# A nanobody against an anti-anti-sigma factor from Azoarcus

The starting design is a 113-residue nanobody that meets a largely helical face of its target, an anti-anti-sigma factor from Azoarcus, using all three CDR loops and part of its framework. Every structure here is computed, and every gain, loss or tie is an estimate rather than a measurement.

Target sequence: MSHPADTDQPDAEDRLRVALTGDVDIYAAETLKAQLLDQLLRTRVLELDLAEVSLIDTAGMQILVLLKRTAEREGRELRLSQHSATAAEAIQFLGLGPFFGDPLPIQPQWT

Starting nanobody: QVQLQESGGGLVQAGGSLRLSCAASGNTYGINVMGWYRQAPGKEREFVAAINRGGITFYADSVKGRFTISRDNAKNTVYLQMNSLKPEDTAVYYCASFPPLYWGQGTQVTVSS

Backbone model:
Amino acid sequence: MSHPADTDQPDAEDRLRVALTGDVDIYAAETLKAQLLDQLLRTRVLELDLAEVSLIDTAGMQILVLLKRTAEREGRELRLSQHSATAAEAIQFLGLGPFFGDPLPIQPQWT
Amino acid sequence: QVQLQESGGGLVQAGGSLRLSCAASGNTYGINVMGWYRQAPGKEREFVAAINRGGITFYADSVKGRFTISRDNAKNTVYLQMNSLKPEDTAVYYCASFPPLYWGQGTQVTVSS
Repeated sequence: MSHPADTDQPDAEDRLRVALTGDVDIYAAETLKAQLLDQLLRTRVLELDLAEVSLIDTAGMQILVLLKRTAEREGRELRLSQHSATAAEAIQFLGLGPFFGDPLPIQPQWT
Repeated sequence: QVQLQESGGGLVQAGGSLRLSCAASGNTYGINVMGWYRQAPGKEREFVAAINRGGITFYADSVKGRFTISRDNAKNTVYLQMNSLKPEDTAVYYCASFPPLYWGQGTQVTVSS
């Protein structure tokens, strides 16, 4: 159903799912930063599928933090999902589980 | 296999400074990120600071502006300069490396009021 004078497409512009693949590091991060910020600002919810992520370093994690902070400022939502073991470990290693708030598939080995 | 050796812990008065070091040895080729965690008595271990091989740093909000992490890649050594220390900074400080995740044995930092 369309609204010619008040067009609202919540399903198409409400949620966008993007898969990240491979190494999310300093070389990939600049390209992904531009792409993901643009996609974030075009949707209410951006979901990043992390199943195929083989590495996230501090540079890559800074991009994800930037996205989360930008989403909060702009009244949008960032969700991280399907975490590979390495992606989950990187988030836990940097103490960012509570900051992102998404469920993680593994627990840190402290004891 | 990676071995992490911390040093530089001790007793310091509030407002003082302390510098921690952590040297990595063994099979260090794959290490990208090194950093520091701390654990106070009765509390969970918490992230403090991390740095990647390219020098990109990350800090917990509670230490930002007071602590500085740095790295000497040739020595596989990371440093934590801790300034303006407070009693709540009292903890065992653990060095960590990633990937894969390895932990050091910890060094005690005690900040007296």

Numbering is sequential along each chain and follows no antibody scheme. The binder's Val33, Tyr37, Ala96, Phe98 and Leu101 gather around target Phe93, while its Phe47 rests on target Leu94 and Gly95. CDR2 hydrogen-bonds to target Thr58 and Gln62, and the binder's Phe58 lies against target Gln62, Val65 and Leu96.

Each trial makes substitutions in the nanobody and is compared with the template, meaning the best design so far.

## The CDR loops and their footing

Q: Trial 1 is N32R. In CDR1, Asn32 only grazes target Leu55 and Asp57. What does arginine do here?

A: It brings a predicted gain, and N32R enters the template. Arg32 forms a salt bridge with target Asp23 and lies against target Leu55, which the binder's Phe98 now touches too. The long side chain probably helps by carrying a positive charge to an acidic loop beyond asparagine's reach.

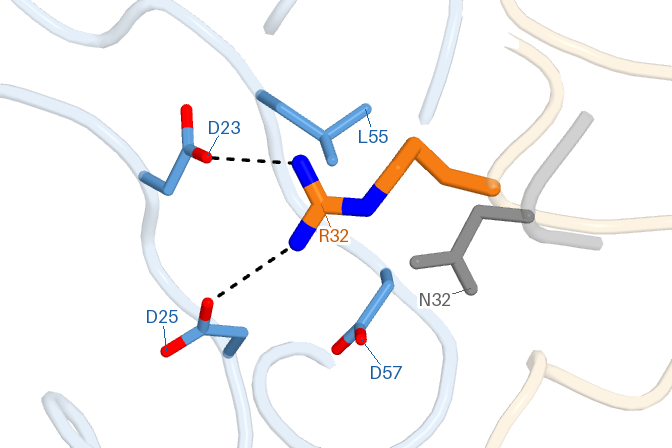
N32R beside target Asp23, Asp25, Leu55 and Asp57, with the old side chain in gray, the new one in orange and target residues in blue. Dashes in these pictures mark polar contacts in a single prediction; a bond that most other predictions lack is treated as absent in the text.

Q: Trial 2 is A96D. Ala96, in CDR3, sits against target Phe93. How does aspartate fare?

A: The predicted loss is large, and Ala96 stays. The variant cannot be placed on the target with confidence, so its contacts are unknown. A likely cause is the cost of stripping water from a charged group beside an aromatic ring.

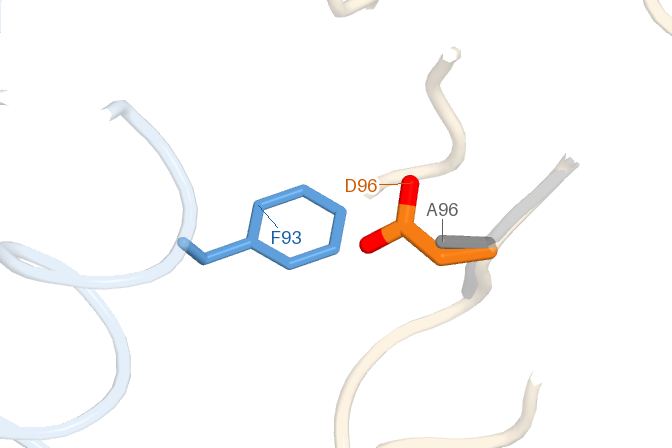
A96D near target Phe93, with the variant laid onto the template's pose.

Q: Trial 3 is F98N. The CDR3 residue Phe98 covers target Leu55, Glu89, Ala90 and Phe93. What follows from a small polar replacement?

A: The modelled interface deteriorates, so the template keeps Phe98. Asn98 holds on to target Phe93 alone. It appears too short and too polar to cover the surface that the ring spans.

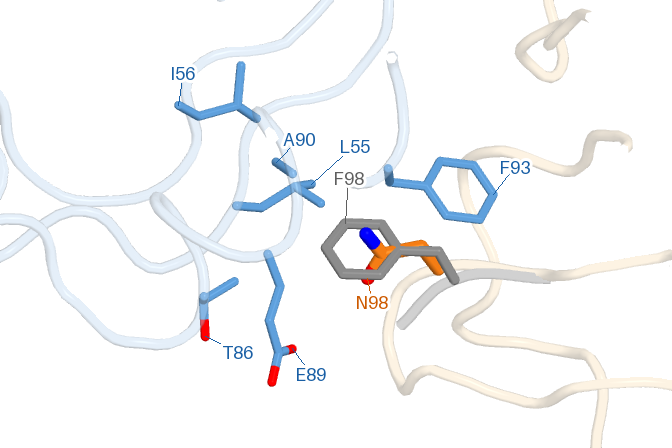
F98N among target Leu55, Ile56, Thr86, Glu89, Ala90 and Phe93.

Q: Trial 4 is T57N. In CDR2, Thr57 makes a backbone hydrogen bond to target Gln62. What happens with asparagine?

A: The prediction is essentially unchanged, and Thr57 is retained. Asn57 makes the same bond, which presumably survives because it uses the main chain. Elsewhere, the binder's Phe47 picks up contact with target Gly95, and its Asn52 stops packing against target Asp57.

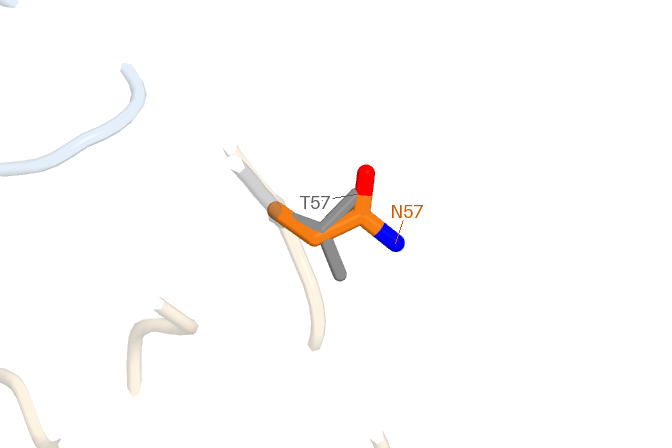
T57N, with no target residue close enough to be drawn.

Q: Trial 5 is R32H. Arg32 pairs with target Asp23 and leans on target Leu55. How does histidine compare?

A: This variant is predicted to bind worse, and Arg32 remains. His32 still touches target Leu55, and the binder's Phe98 adds target Thr86, but the salt bridge is gone. Histidine is shorter and mostly uncharged at neutral pH, which would explain the loss.

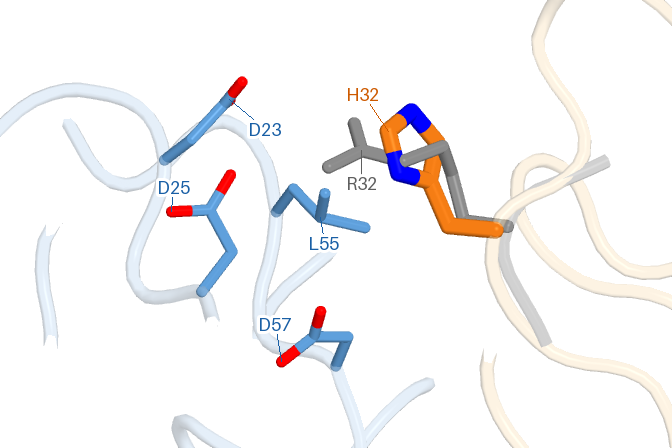
R32H beside target Asp23, Asp25, Leu55 and Asp57.

Q: Trial 6 is L101A. In the template, Leu101 of CDR3 touches target Phe93 and Trp110. What is the effect of trimming it?

A: The result is a computed tie, which leaves Leu101 in place. Ala101 has no lasting contact with the target. Leucine's packing therefore seems to contribute little, perhaps because other binder residues already surround target Phe93.

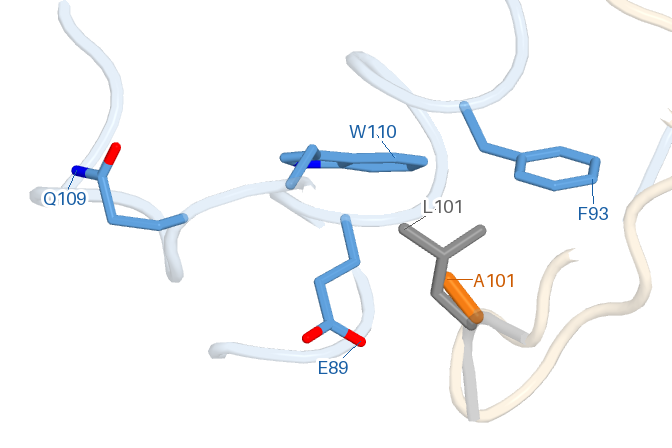
L101A near target Glu89, Phe93, Gln109 and Trp110.

Q: Trial 7 is I56R. The binder's Ile56, in CDR2, rests on target Thr58 and Ala59 and makes a backbone hydrogen bond to that threonine. How does arginine fare?

A: The modelled interface deteriorates sharply, and the template keeps isoleucine. Arg56 preserves those contacts and adds both packing and a hydrogen bond with target Gln62, so the contacts do not explain the result. One possibility is that its charge is partly buried without an acidic partner.

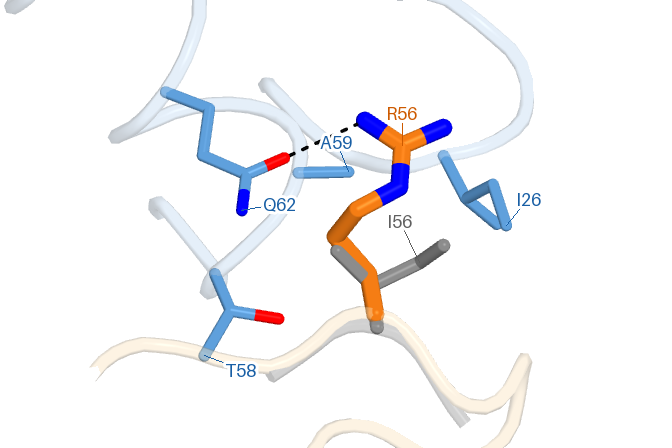
I56R near target Ile26, Thr58, Ala59 and Gln62.

## CDR1 between the target's helices

Q: Trial 8 is V33M. The binder's Val33 touches target Asp57 and Phe93. What does a longer, unbranched side chain do?

A: It gives a large predicted gain, and V33M joins N32R in the template. Met33 keeps valine's partners and extends to target Thr58 and Leu94. The binder's Phe47 gains target Gly95 and its Phe98 gains target Thr86, while its Phe58 loses target Gln62. Flexible methionine probably fills space between the helices that valine leaves empty.

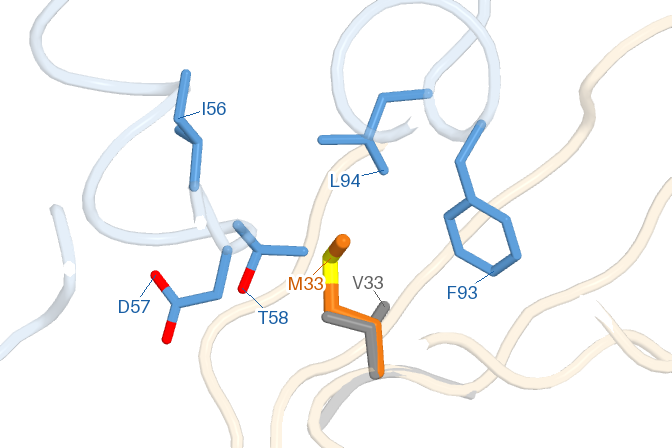
V33M among target Ile56, Asp57, Thr58, Phe93 and Leu94.

Q: Trial 9 is M33Y. Met33 lies against target Asp57, Thr58, Phe93 and Leu94. What happens with an aromatic ring there?

A: The design is predicted to bind much worse, so Met33 stays. Tyr33 touches target Phe93 and Leu94 and hydrogen-bonds to the backbone of target Thr58. However, the binder's Arg32 loses the salt bridges it makes in the template with target Asp23 and Asp25, and its Tyr37 no longer packs against target Phe93. The rigid ring seems too bulky to fit without disturbing its neighbours.

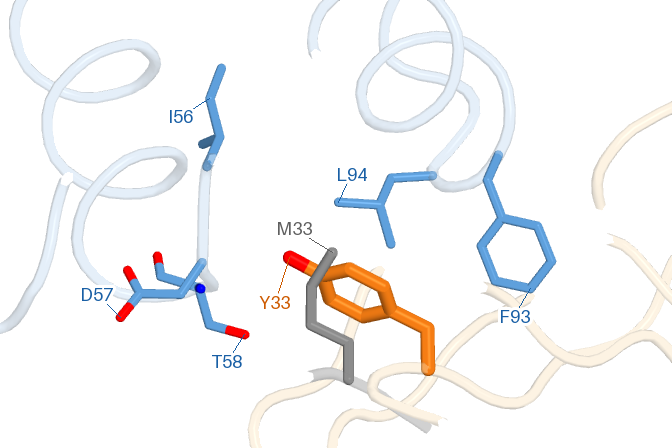
M33Y among target Ile56, Asp57, Thr58, Phe93 and Leu94.

Q: Trial 10 is M33I. Starting again from Met33 and its contacts with target Asp57, Thr58, Phe93 and Leu94, how does isoleucine compare?

A: A predicted loss follows, and methionine is kept. Ile33 touches only target Asp57 and Phe93, just as valine does. Taken together, the variants suggest that this space calls for reach and flexibility as well as hydrophobicity.

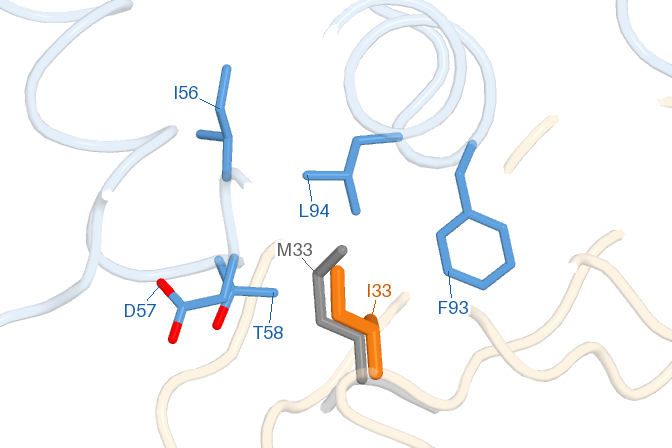
M33I among target Ile56, Asp57, Thr58, Phe93 and Leu94.

## CDR3 along the helix bearing target Phe93

Q: Trial 11 is F98Y. The binder's Phe98 now spans target Leu55, Thr86, Glu89, Ala90 and Phe93. What does adding a hydroxyl do?

A: The modelled interface deteriorates, and Phe98 remains. Tyr98 hydrogen-bonds to target Glu89 but gives up target Thr86 and Ala90, while the binder's Phe58 regains target Gln62. The new bond apparently fails to make up for the lost packing.

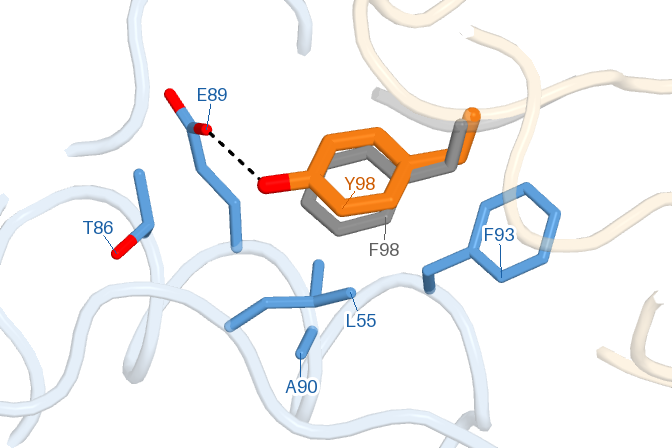
F98Y among target Leu55, Thr86, Glu89, Ala90 and Phe93.

Q: Trial 12 is F98W. With Phe98 again covering target Leu55, Thr86, Glu89, Ala90 and Phe93, how does a larger ring system fare?

A: Predicted binding holds level, and the template is unchanged. Trp98 keeps all of phenylalanine's partners and hydrogen-bonds to target Glu89. The binder's Met33 gains target Ala90 and its Phe47 gains target Phe93, while its Phe58 loses target Thr58. Since asparagine and tyrosine both give up coverage and tryptophan does not, covering this patch seems to matter more than bonding to the glutamate.

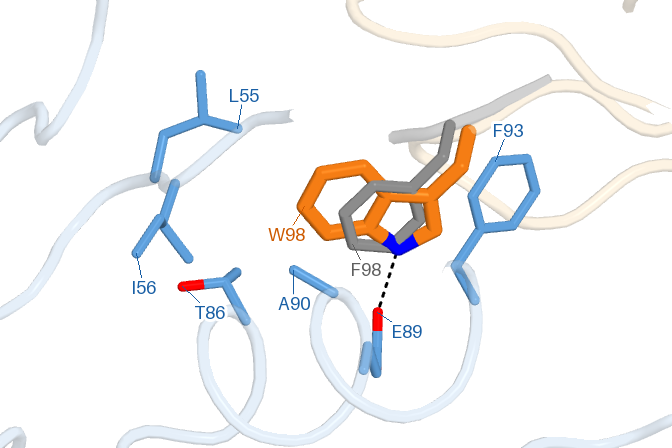
F98W among target Leu55, Ile56, Thr86, Glu89, Ala90 and Phe93.

Q: Trial 13 is A96I + L101W. The binder's Ala96 touches target Phe93, and its Leu101 touches target Phe93 and Trp110. What comes of enlarging both?

A: The modelled interface improves, and both substitutions enter the template. Ile96 rests on target Phe93, while Trp101 lies against target Gln92 and Phe93, without leucine's contact to target Trp110. The binder's Phe58 gains target Gln62 and loses target Leu94. Fuller nonpolar packing around the target's ring is a plausible reason, though neither substitution can be credited alone.

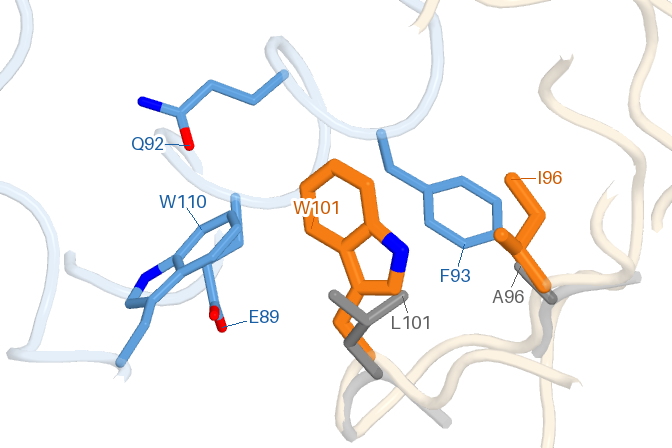
A96I + L101W near target Glu89, Gln92, Phe93 and Trp110.

Q: Trial 14 is S97W + W101L. The binder's Ser97 only brushes target Phe93, while its Trp101 lies against target Gln92 and Phe93. What happens when the tryptophan changes position?

A: The pair is predicted to bind worse, so Ser97 and Trp101 stay. Trp97 hardly meets target Phe93, and Leu101 trades target Gln92 for Trp110. The binder's Met33 adds target Ala90, and its Phe58 recovers target Leu94. The loss could come from removing Trp101, from unhelpful bulk at position 97, or from both.

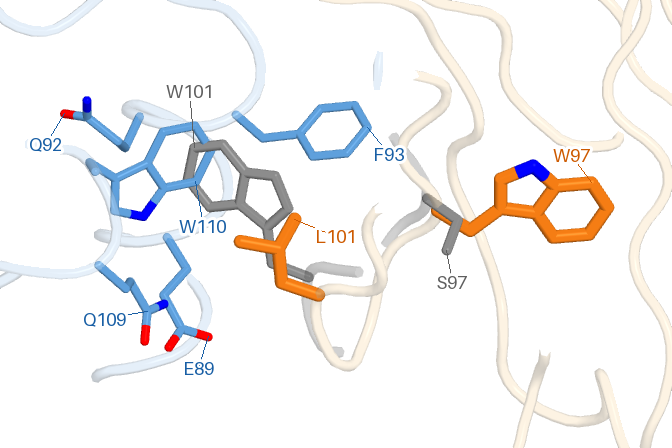
S97W + W101L near target Glu89, Gln92, Phe93, Gln109 and Trp110.

## Around CDR1 and CDR2

Q: Trial 15 is R32G. The binder's Arg32 forms salt bridges with target Asp23 and Asp25 and touches target Leu55. What does removing the side chain do?

A: The outcome is a large predicted loss, and Arg32 is kept. Gly32 merely skims target Asp57, and the binder's Phe98 also loses target Leu55. Histidine at least keeps the leucine contact, so glycine's steeper drop may reflect losing both charge and packing, perhaps with a looser loop.

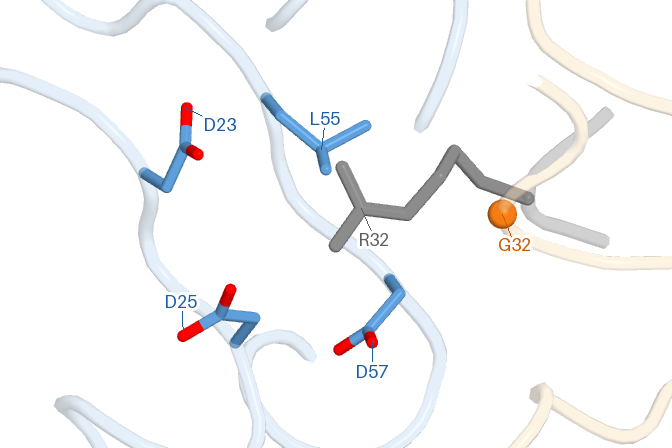
R32G beside target Asp23, Asp25, Leu55 and Asp57.

Q: Trial 16 is T28I. Thr28, in CDR1, has no persistent contact with the target. How does isoleucine compare?

A: Predicted binding is about the same, and Thr28 stays. Ile28 also remains clear of the target, so its extra hydrophobicity presumably has nothing to act on.

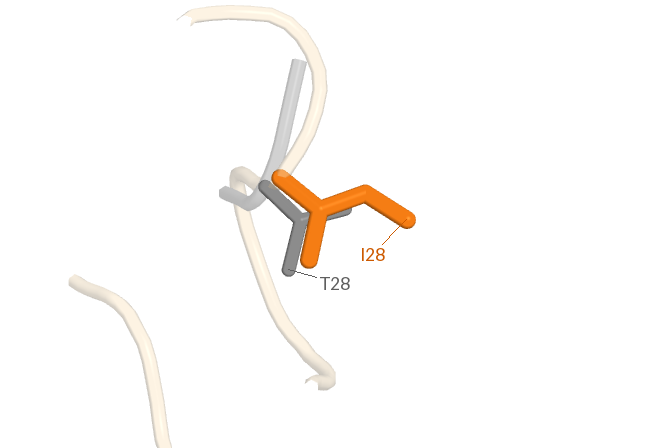
T28I, with no target residue near enough to be drawn.

Q: Trial 17 is I51L. Ile51, in CDR2, makes only glancing contact with target Thr58. What does its isomer do?

A: The computed effect is neutral, and Ile51 is retained. Leu51 is just as marginal, although the binder's Asn52 gains a backbone hydrogen bond to target Thr58. A conservative swap with so little contact probably changes too little to matter.

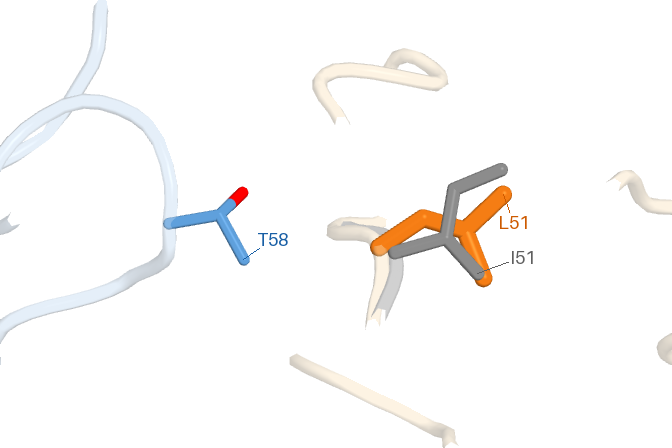
I51L near target Thr58.

## The interface as a whole

The best design carries N32R + V33M + A96I + L101W. It has a confidently modelled interface and is predicted to bind far better than the starting nanobody.

Final nanobody: QVQLQESGGGLVQAGGSLRLSCAASGNTYGIRMMGWYRQAPGKEREFVAAINRGGITFYADSVKGRFTISRDNAKNTVYLQMNSLKPEDTAVYYCISFPPWYWGQGTQVTVSS

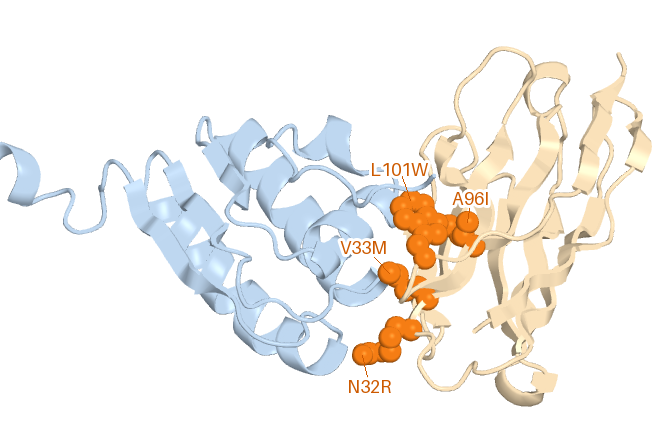
The whole final complex, with the target in pale blue, the binder in pale orange and side chains that differ from the start as orange spheres.

The predictions favor a binder that encloses target Phe93 in nonpolar side chains. Methionine suits binder position 33, reaching from that ring to target Thr58 and Leu94. Position 98 needs broad aromatic coverage from target Leu55 to Phe93, supplied about equally by phenylalanine or tryptophan. Ile96 and Trp101 are favored as a pair. At the edge of this patch, binder position 32 does best with arginine, long and positive enough to engage target Asp23 and Asp25.

The binder's Tyr37, Phe47, Asn52 and Phe58 supply further packing and hydrogen bonds, though they are never varied. In CDR2, isoleucine is preferred to arginine at position 56, while the swaps tried at 51 and 57 make little difference, as does the one at position 28 in CDR1.

The predictions argue against aspartate at binder position 96, short branched residues or tyrosine at 33, asparagine or tyrosine at 98, and shorter, uncharged residues at 32. An added hydrogen bond is no assurance of a gain: on this target, the predictions favor close nonpolar fit, with positive charge placed where it meets an acidic partner.